Side-chain swaps in a nanobody against a polymerase beta nucleotidyltransferase domain-containing protein

The target sequence was: MEKDLMSRIKKDFDFLRDKREVKAILLYGSYARNEQNIRSDIDICVVAPKLKTPKEFASLLGEIWRNVDANKYDVRIFEELPLYLKMEVIKNHEIIFSVNPYELSYYFYHYRKIWNDQSVNWFEKK

The starting nanobody was: QVQLVESGGGLVQAEGSLRLSCLVSGDTIITDQTGWYRQAPGKQREFVARIHMQAIAWYADSVRGRFTISKDNSKKTLYLQMGSLQPEDTAVYYCRLAHRTEYWGQGTQVTVSS

Predicted complex (target, then binder):
């Protein structure tokens, strides 16, 4: 990850650091894997554990899109992702911002446990 | 593997309309994050429209009010309704799906004559 890119992302998303519902901002996808090409967006995942409803997700996304360049960024909210995409984010990401990295790690561990339980059940059925 | 096939491009007069389609096929579940991009010759790729969960859509300023993105999950198809077309809308239009990785179609040419 190039330092100038990470600094630019931190600046572009700084407006989210004052929002109480936002607990982390992650870089994921091809940029986090260093597999980007000319067509690649910078994939950003916002972690907001207390959001539950589609209306809440839409409200936060609306604010984000009013403040970030859609030609550069594609933004998702972690909590609305299906489990397999949550796992892709957990597996390969860079932390742009985190309120409490220890709590974030514990939050991710919860999903790893759910995922592993599902994988074990599939193998046992075979 | 996921495949995206765009269709509906062509030649159209200024102020005309076109509807682009993007058929998603393969062994995957369509996510609620898909969009359209375009690239004119000699220019960088430009975001056009994106649709998210609950059919919330976002548009580039240059197309807002003229283009409408929609999807039909039962048909695994993403649409872009383009109205009030102008010569500067001339480009190859690509659909994009962000699944486990990003997938792109081959593109469909839209040419707007004056």
């Amino acid at each position: 990850m190039e330092k100038d890119l990470m600094s630019r992302i931190k600046k572009d998303f700084d407006f989210l650091r004052d929002k109480r519902e936002v607990k982390a901002i992650l870089l994921y996808g091809s940029y986090a894997r260093n597999e980007q090409n000319i067509r690649s967006d910078i994939d950003i995942c916002v972690v907001a554990p207390k959001l539950k409803t589609p209306k809440e997700f839409a409200s936060l996304l609306g604010e984000i899109w009013r403040n970030v360049d859609a030609n550069k960024y594609d933004v998702r909210i972690f909590e609305e992702l299906p489990l397999y995409l949550k796992m892709e984010v957990i597996k390969n990401h860079e932390i742009i911002f985190s309120v409490n990295p220890y709590e974030l790690s514990y939050y991710f561990y919860h999903y790893r446990k759910i995922w592993n339980d599902q994988s074990v059940n599939w193998f046992e059925k075979k | 593997q996921v495949q995206l096939v765009e269709s509906g491009g062509g030649l159209v007069q200024a102020e005309g309309s076109l509807r682009l389609s993007c058929l998603v096929s393969g062994d995957t579940i369509i996510t609620d994050q898909t969009g359209w991009y375009r690239q004119a010759p000699g220019k960088q790729r430009e975001f056009v429209a994106r649709i998210h969960m609950q059919a919330i859509a976002w548009y580039a300023d240059s197309v807002r009010g003229r283009f409408t993105i929609s999807k039909d999950n039962s048909k695994k198809t993403l649409y872009l309704q383009m109205g009030s077309l102008q010569p500067e809308d001339t480009a190859v239009y690509y659909c994009r799906l962000a699944h486990r990785t990003e997938y792109w179609g081959q593109g469909t040419q839209v040419t707007v004559s004056s």

The site combined an acidic patch (target Asp41, Asp43 and Asp74), neighbouring Arg76, a helical face around Trp65, and a helix bearing Tyr84 and Glu88. All structures and binding effects were computed, and none was measured. Residues are numbered sequentially along each chain. Every swap was made in the binder, on the best sequence so far, called the working design.

The first design, Ile29 to Leu and His99 to Asp, was predicted to bind more tightly than the start and became the working design. In CDR3, Asp99 hydrogen-bonded to and lay against target Tyr84, as histidine had, while position 29 had no lasting contact either way. The contacts did not explain the gain.

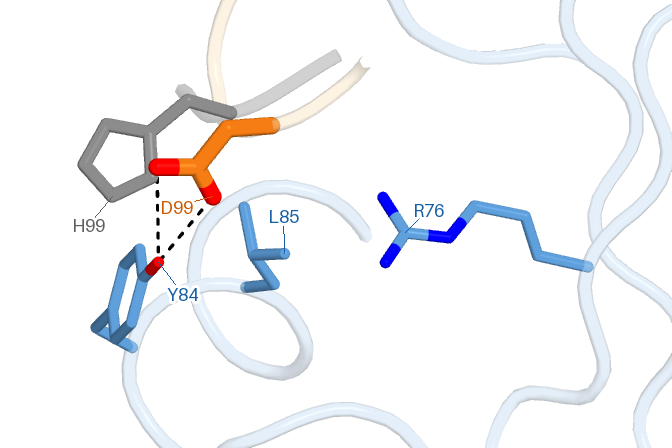
His99 to Asp near target Arg76, Tyr84 and Leu85, with the old side chain gray, the new orange and target residues blue. These views use one predicted model apiece and draw its polar contacts as dashes; the text counts only contacts that most of the models share.

With Asp32 to Thr, Arg50 to Asp, Asp99 to Glu and Arg100 to Trp, predicted affinity declined sharply, and no reliable pose emerged. Binder Asp32, Arg50 and Arg100 had formed salt bridges with target Arg76, Asp74 and Glu88, respectively. An acid at position 50 would probably repel its former partner.

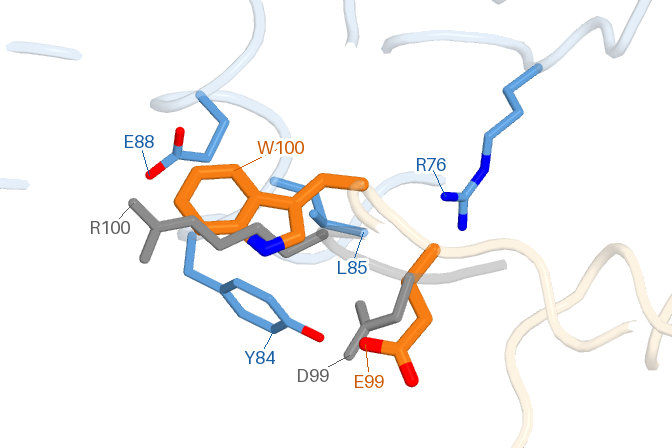
Arg100 to Trp and Asp99 to Glu, overlaid on the earlier pose near target Tyr84 and Glu88.

Gln33 to Glu, Arg50 to Gln, Arg100 to Thr and Glu102 to Asp would, on this prediction, make binding much weaker. The binder could not be placed with confidence. Removing arginines and adding an acid plausibly suited the target's carboxylates poorly.

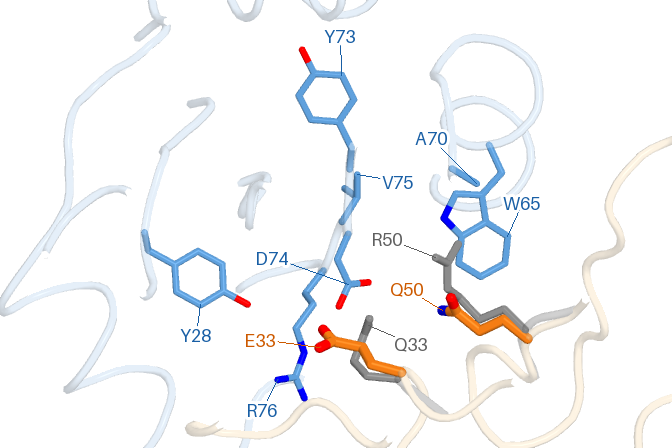
Gln33 to Glu and Arg50 to Gln, overlaid on the earlier pose near target Trp65, Asp74 and Arg76.

After Thr28 to Val, Gln33 to Asp, Trp58 to Phe and Glu102 to Thr, the binder was expected to lose affinity. Binder Asp33 paired with target Arg76, but gave up glutamine's hydrogen bond to the Val75 backbone and sat near Asp74, a possible source of repulsion. Binder Phe58 kept target Gly62 and Trp65, exchanging Arg66 for Leu61.

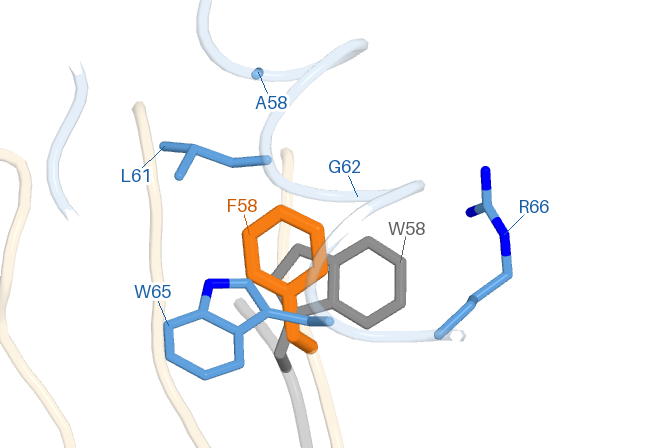
Trp58 to Phe beside target Leu61, Gly62, Trp65 and Arg66.

The design with Asp32 to Asn, Arg50 to Tyr, Arg96 to Tyr and Ala98 to Leu was predicted to bind far less tightly. Its pose was uncertain. Tyrosines could not reproduce the arginines' charge pairing with target Asp41 and Asp74, a likely cost.

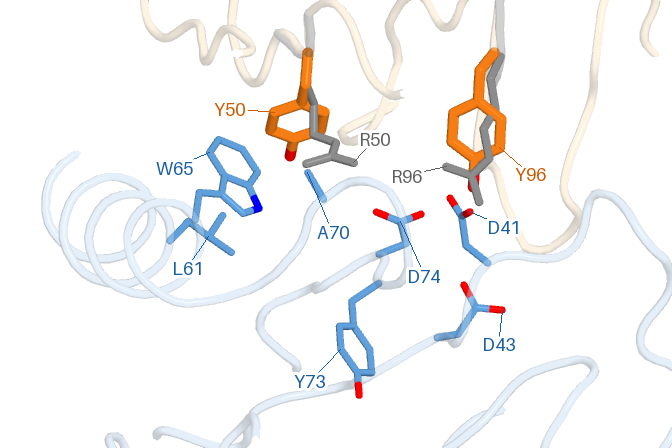
Arg50 to Tyr and Arg96 to Tyr, overlaid on the earlier pose near target Asp41, Asp43 and Asp74.

For Trp58 to Asp with Asp99 to Gln, computed affinity fell steeply, leaving no dependable pose. The tryptophan in CDR2 had covered target Gly62, Trp65 and Arg66, a surface that a small charged side chain would probably fill poorly.

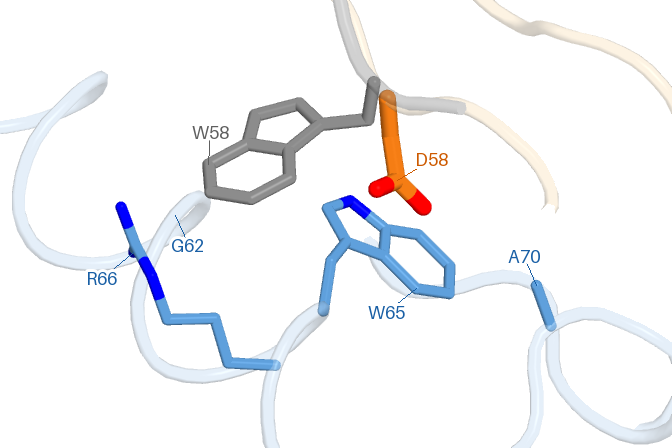
Trp58 to Asp beside target Gly62, Trp65 and Arg66.

Gln33 to Arg, Arg50 to Glu, Arg96 to Leu and Arg100 to Gly would make modelled binding much weaker. No convincing complex formed. The new arginine apparently could not replace those that had engaged target Asp41, Asp74 and Glu88.

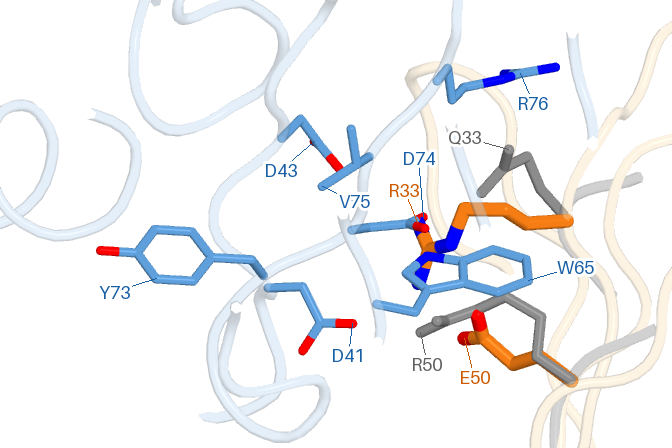
Gln33 to Arg and Arg50 to Glu, overlaid on the earlier pose near target Asp74 and Arg76.

After Arg50 to Gly, His52 to Asp, Arg96 to Asn and Asp99 to Leu, the binder showed a large predicted loss in affinity. Its placement was unresolved. Besides removing arginines from the acidic patch, the swaps put an acid where histidine had hydrogen-bonded to target Glu80.

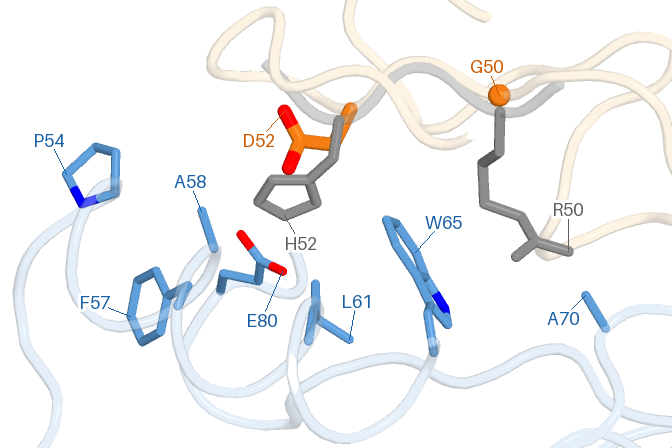
His52 to Asp and Arg50 to Gly, overlaid on the earlier pose near target Leu61, Trp65 and Glu80.

The design with His52 to Tyr, Ala55 to Gly, Trp58 to Phe and Ala98 to Arg was predicted to bind far more tightly and became the working design. Binder Tyr52 left target Glu80, rested against Leu61 and Arg76, and hydrogen-bonded to Trp65 and the Val75 backbone. Binder Arg98 formed a salt bridge with target Asp43, which alanine could not do, and binder Phe58 covered target Leu61, Gly62 and Trp65. Any of these could have contributed.

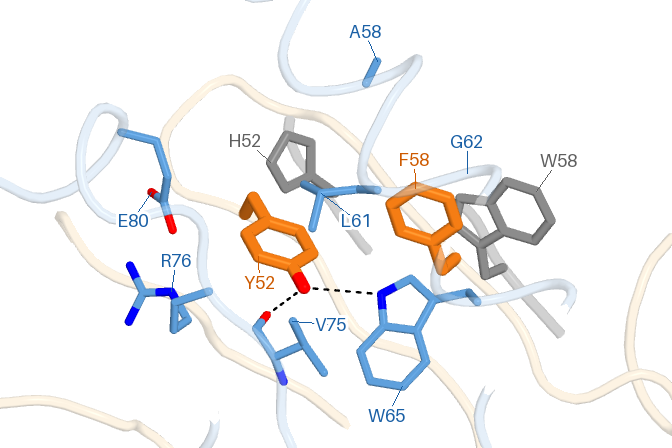
His52 to Tyr and Trp58 to Phe among target Leu61, Trp65, Val75 and Arg76.

For Asp32 to Glu with Asp99 to Arg, predicted affinity held about steady, and the working design was retained. Binder Glu32 gave up the salt bridge to target Arg76 and took over hydrogen bonding to Tyr84, which binder Arg99 only grazed. Neither aspartate seemed indispensable.

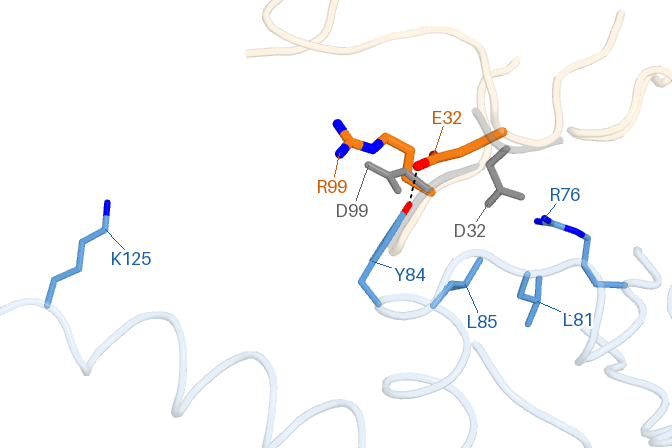
Asp32 to Glu and Asp99 to Arg near target Arg76, Tyr84 and Leu85.

Met53 to Lys, Phe58 to Met, Arg96 to Tyr and Arg100 to Ala would, by prediction, weaken binding greatly. The pose moved, and the salt bridges from positions 96 and 100 to target Asp74 and Glu88 disappeared. Binder Lys53 lost target Pro82, and binder Met58 retained only Trp65, so both charge pairing and packing suffered.

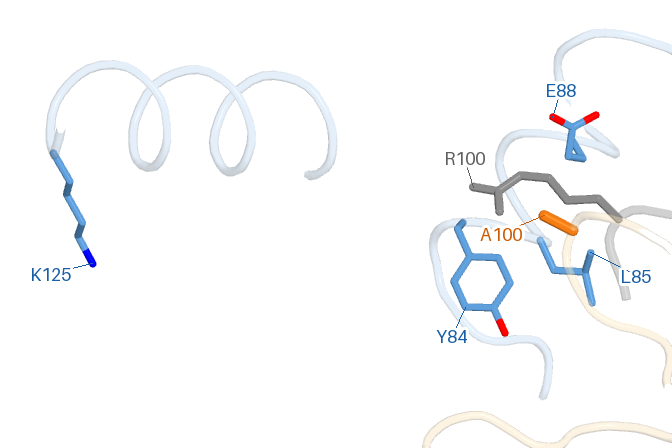
Arg100 to Ala near target Tyr84, Leu85 and Glu88.

After Thr28 to Ser, Asp32 to Asn, Arg50 to Gln and Tyr52 to His, a large loss in affinity was expected. The binder shifted, with its Gln50 scarcely reaching target Trp65 and Asp74. Histidine returned to target Glu80, giving up tyrosine's hydrogen bonds. Binder Arg98 picked up target Asp74, apparently without compensating.

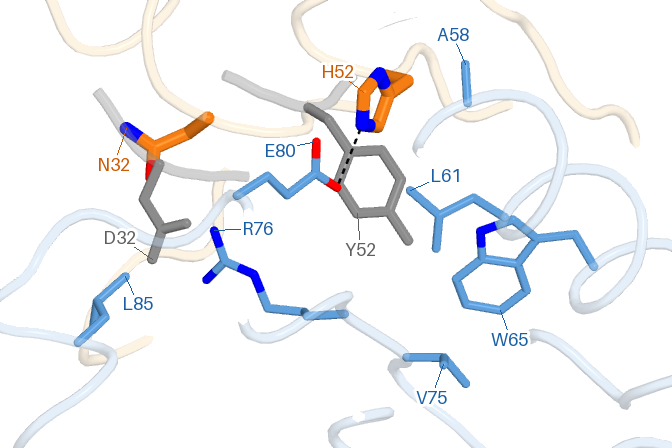
Tyr52 to His and Asp32 to Asn near target Trp65, Val75, Arg76 and Glu80.

The design with Leu29 to Ile, Gln54 to Ile, Phe58 to Tyr and Arg98 to Ser was predicted to bind less tightly. Binder Tyr58 kept its packing and added hydrogen bonds to the target's Ala58 and Gly62 backbone, and binder Ser98 bonded to target Arg76. Losing the Asp43 salt bridge, along with position 54's contacts to target Pro54 and Glu80, may have outweighed these additions.

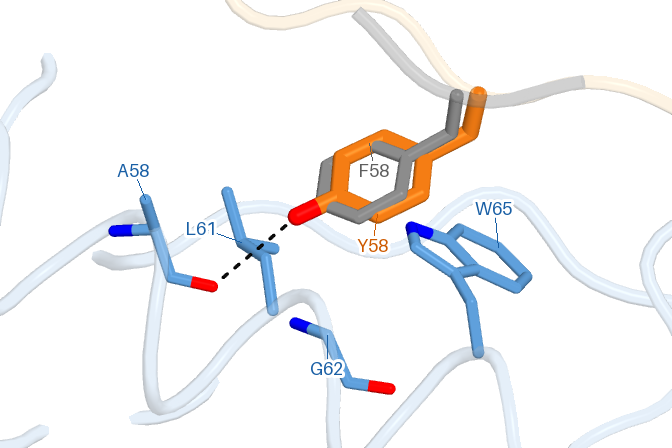
Phe58 to Tyr beside target Ala58, Leu61, Gly62 and Trp65.

With Asp32 to Gly, Gln54 to Phe, Ala57 to Thr and Arg100 to Leu, computed affinity was essentially unchanged, and the swaps were not kept. Binder Phe54 spread across target Pro54, Phe57, Leu61 and Glu80, while binder Leu100 lay against target Tyr84, Leu85 and Glu88. Added packing may have offset the salt bridges lost at positions 32 and 100.

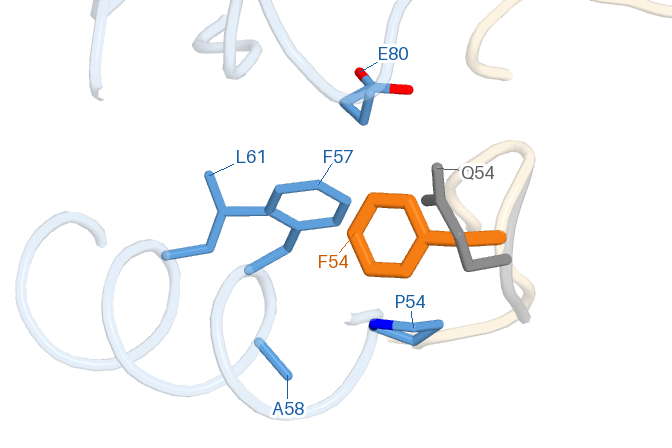
Gln54 to Phe among target Pro54, Phe57, Leu61 and Glu80.

Ile30 to Ser, Asp32 to Gly, Met53 to Ser and Gln54 to Phe would, on this prediction, make binding stronger, and this became the working design. Binder Phe54 covered the same largely hydrophobic patch, Ser53 hydrogen-bonded to target Glu80, and binder Thr31 now engaged target Arg76 and Pro82. Gly32 and Phe54 had also appeared in the preceding design, so the advantage probably involved the new serines, the retained Arg100 or the retained Ala57.

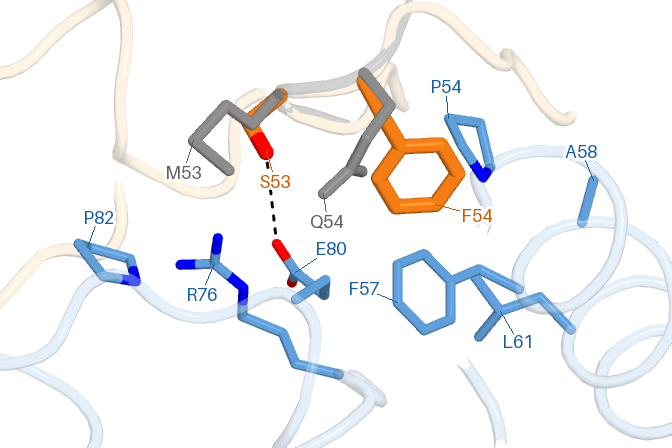
Gln54 to Phe and Met53 to Ser near target Pro54, Phe57, Leu61 and Glu80.

After Thr31 to Ser and Phe58 to Trp, the binder showed a predicted loss in affinity. Serine kept the hydrogen bonds to target Arg76 and Tyr84 but, lacking threonine's methyl group, no longer touched Pro82. Tryptophan traded target Leu61 and Gly62 for Arg66. Either change in packing could have been responsible.

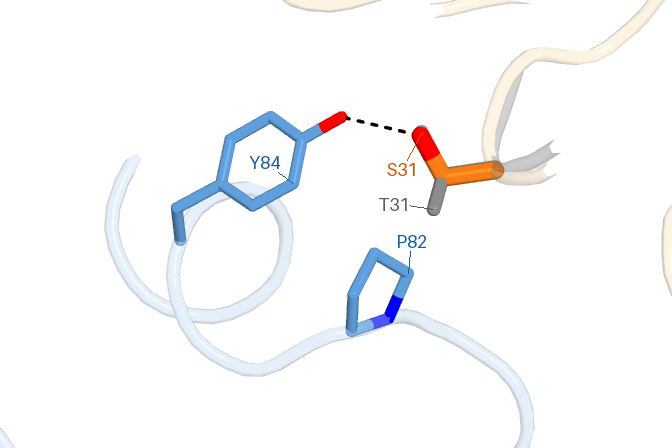
Thr31 to Ser beside target Pro82 and Tyr84.

The design with Leu29 to Pro and Glu102 to Thr was expected to bind about as well as the working design, which stayed in place. Proline reached target Tyr84, and threonine removed a negative charge near target Asp43. Binder Arg96, however, lost its salt bridge to Asp43, perhaps cancelling any benefit.

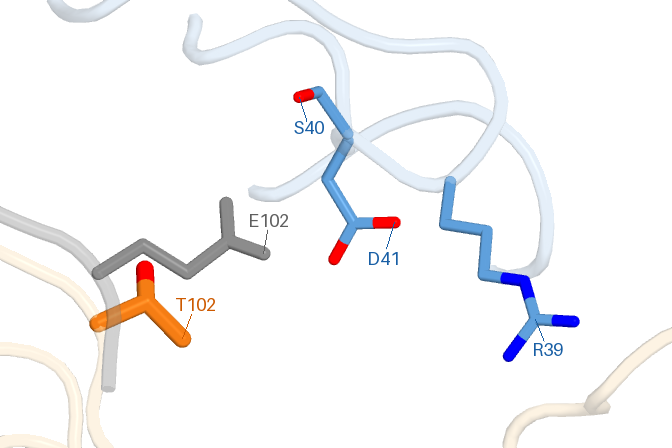
Glu102 to Thr near target Arg39, Ser40 and Asp41.

The best design overall was the fifteenth, predicted with a confident interface to bind far better than the start. Its sequence was: QVQLVESGGGLVQAEGSLRLSCLVSGDTLSTGQTGWYRQAPGKQREFVARIYSFGIAFYADSVRGRFTISKDNSKKTLYLQMGSLQPEDTAVYYCRLRDRTEYWGQGTQVTVSS

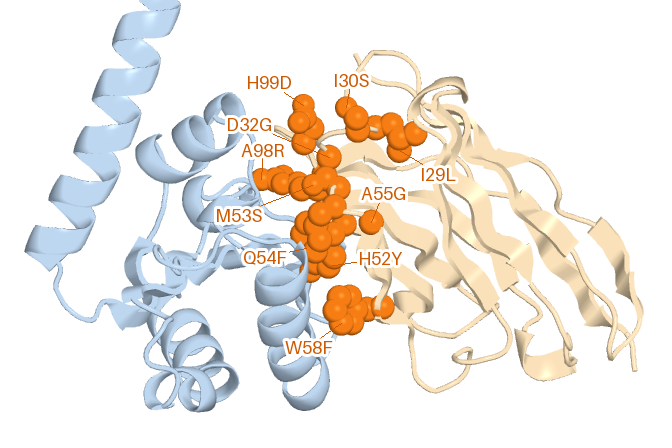
The final complex, with the target pale blue, the binder pale orange and side chains differing from the start as orange spheres.

The predictions favored arginines at binder positions 50, 96 and 98, facing target Asp41, Asp43 and Asp74. Every design that replaced Arg50 or Arg96 fared far worse, although neither was changed alone. Along the helical face they favored aromatic CDR2 residues: Tyr52, combining packing with hydrogen bonds, and Phe54 and Phe58, covering hydrophobic surface. At the edges, the best design used Ser53 against target Glu80, Thr31 against target Pro82 and Tyr84, and Arg100 against target Glu88, while binder framework residues Tyr37, Arg45 and Phe47 held nearby target loops. Binder positions 29, 32, 99, 100 and 102 tolerated some variety. The changes to avoid, on these predictions, were removing positive charge from the acidic patch, placing acids at binder positions 33, 50 or 52, and giving up the aromatic ring at position 58.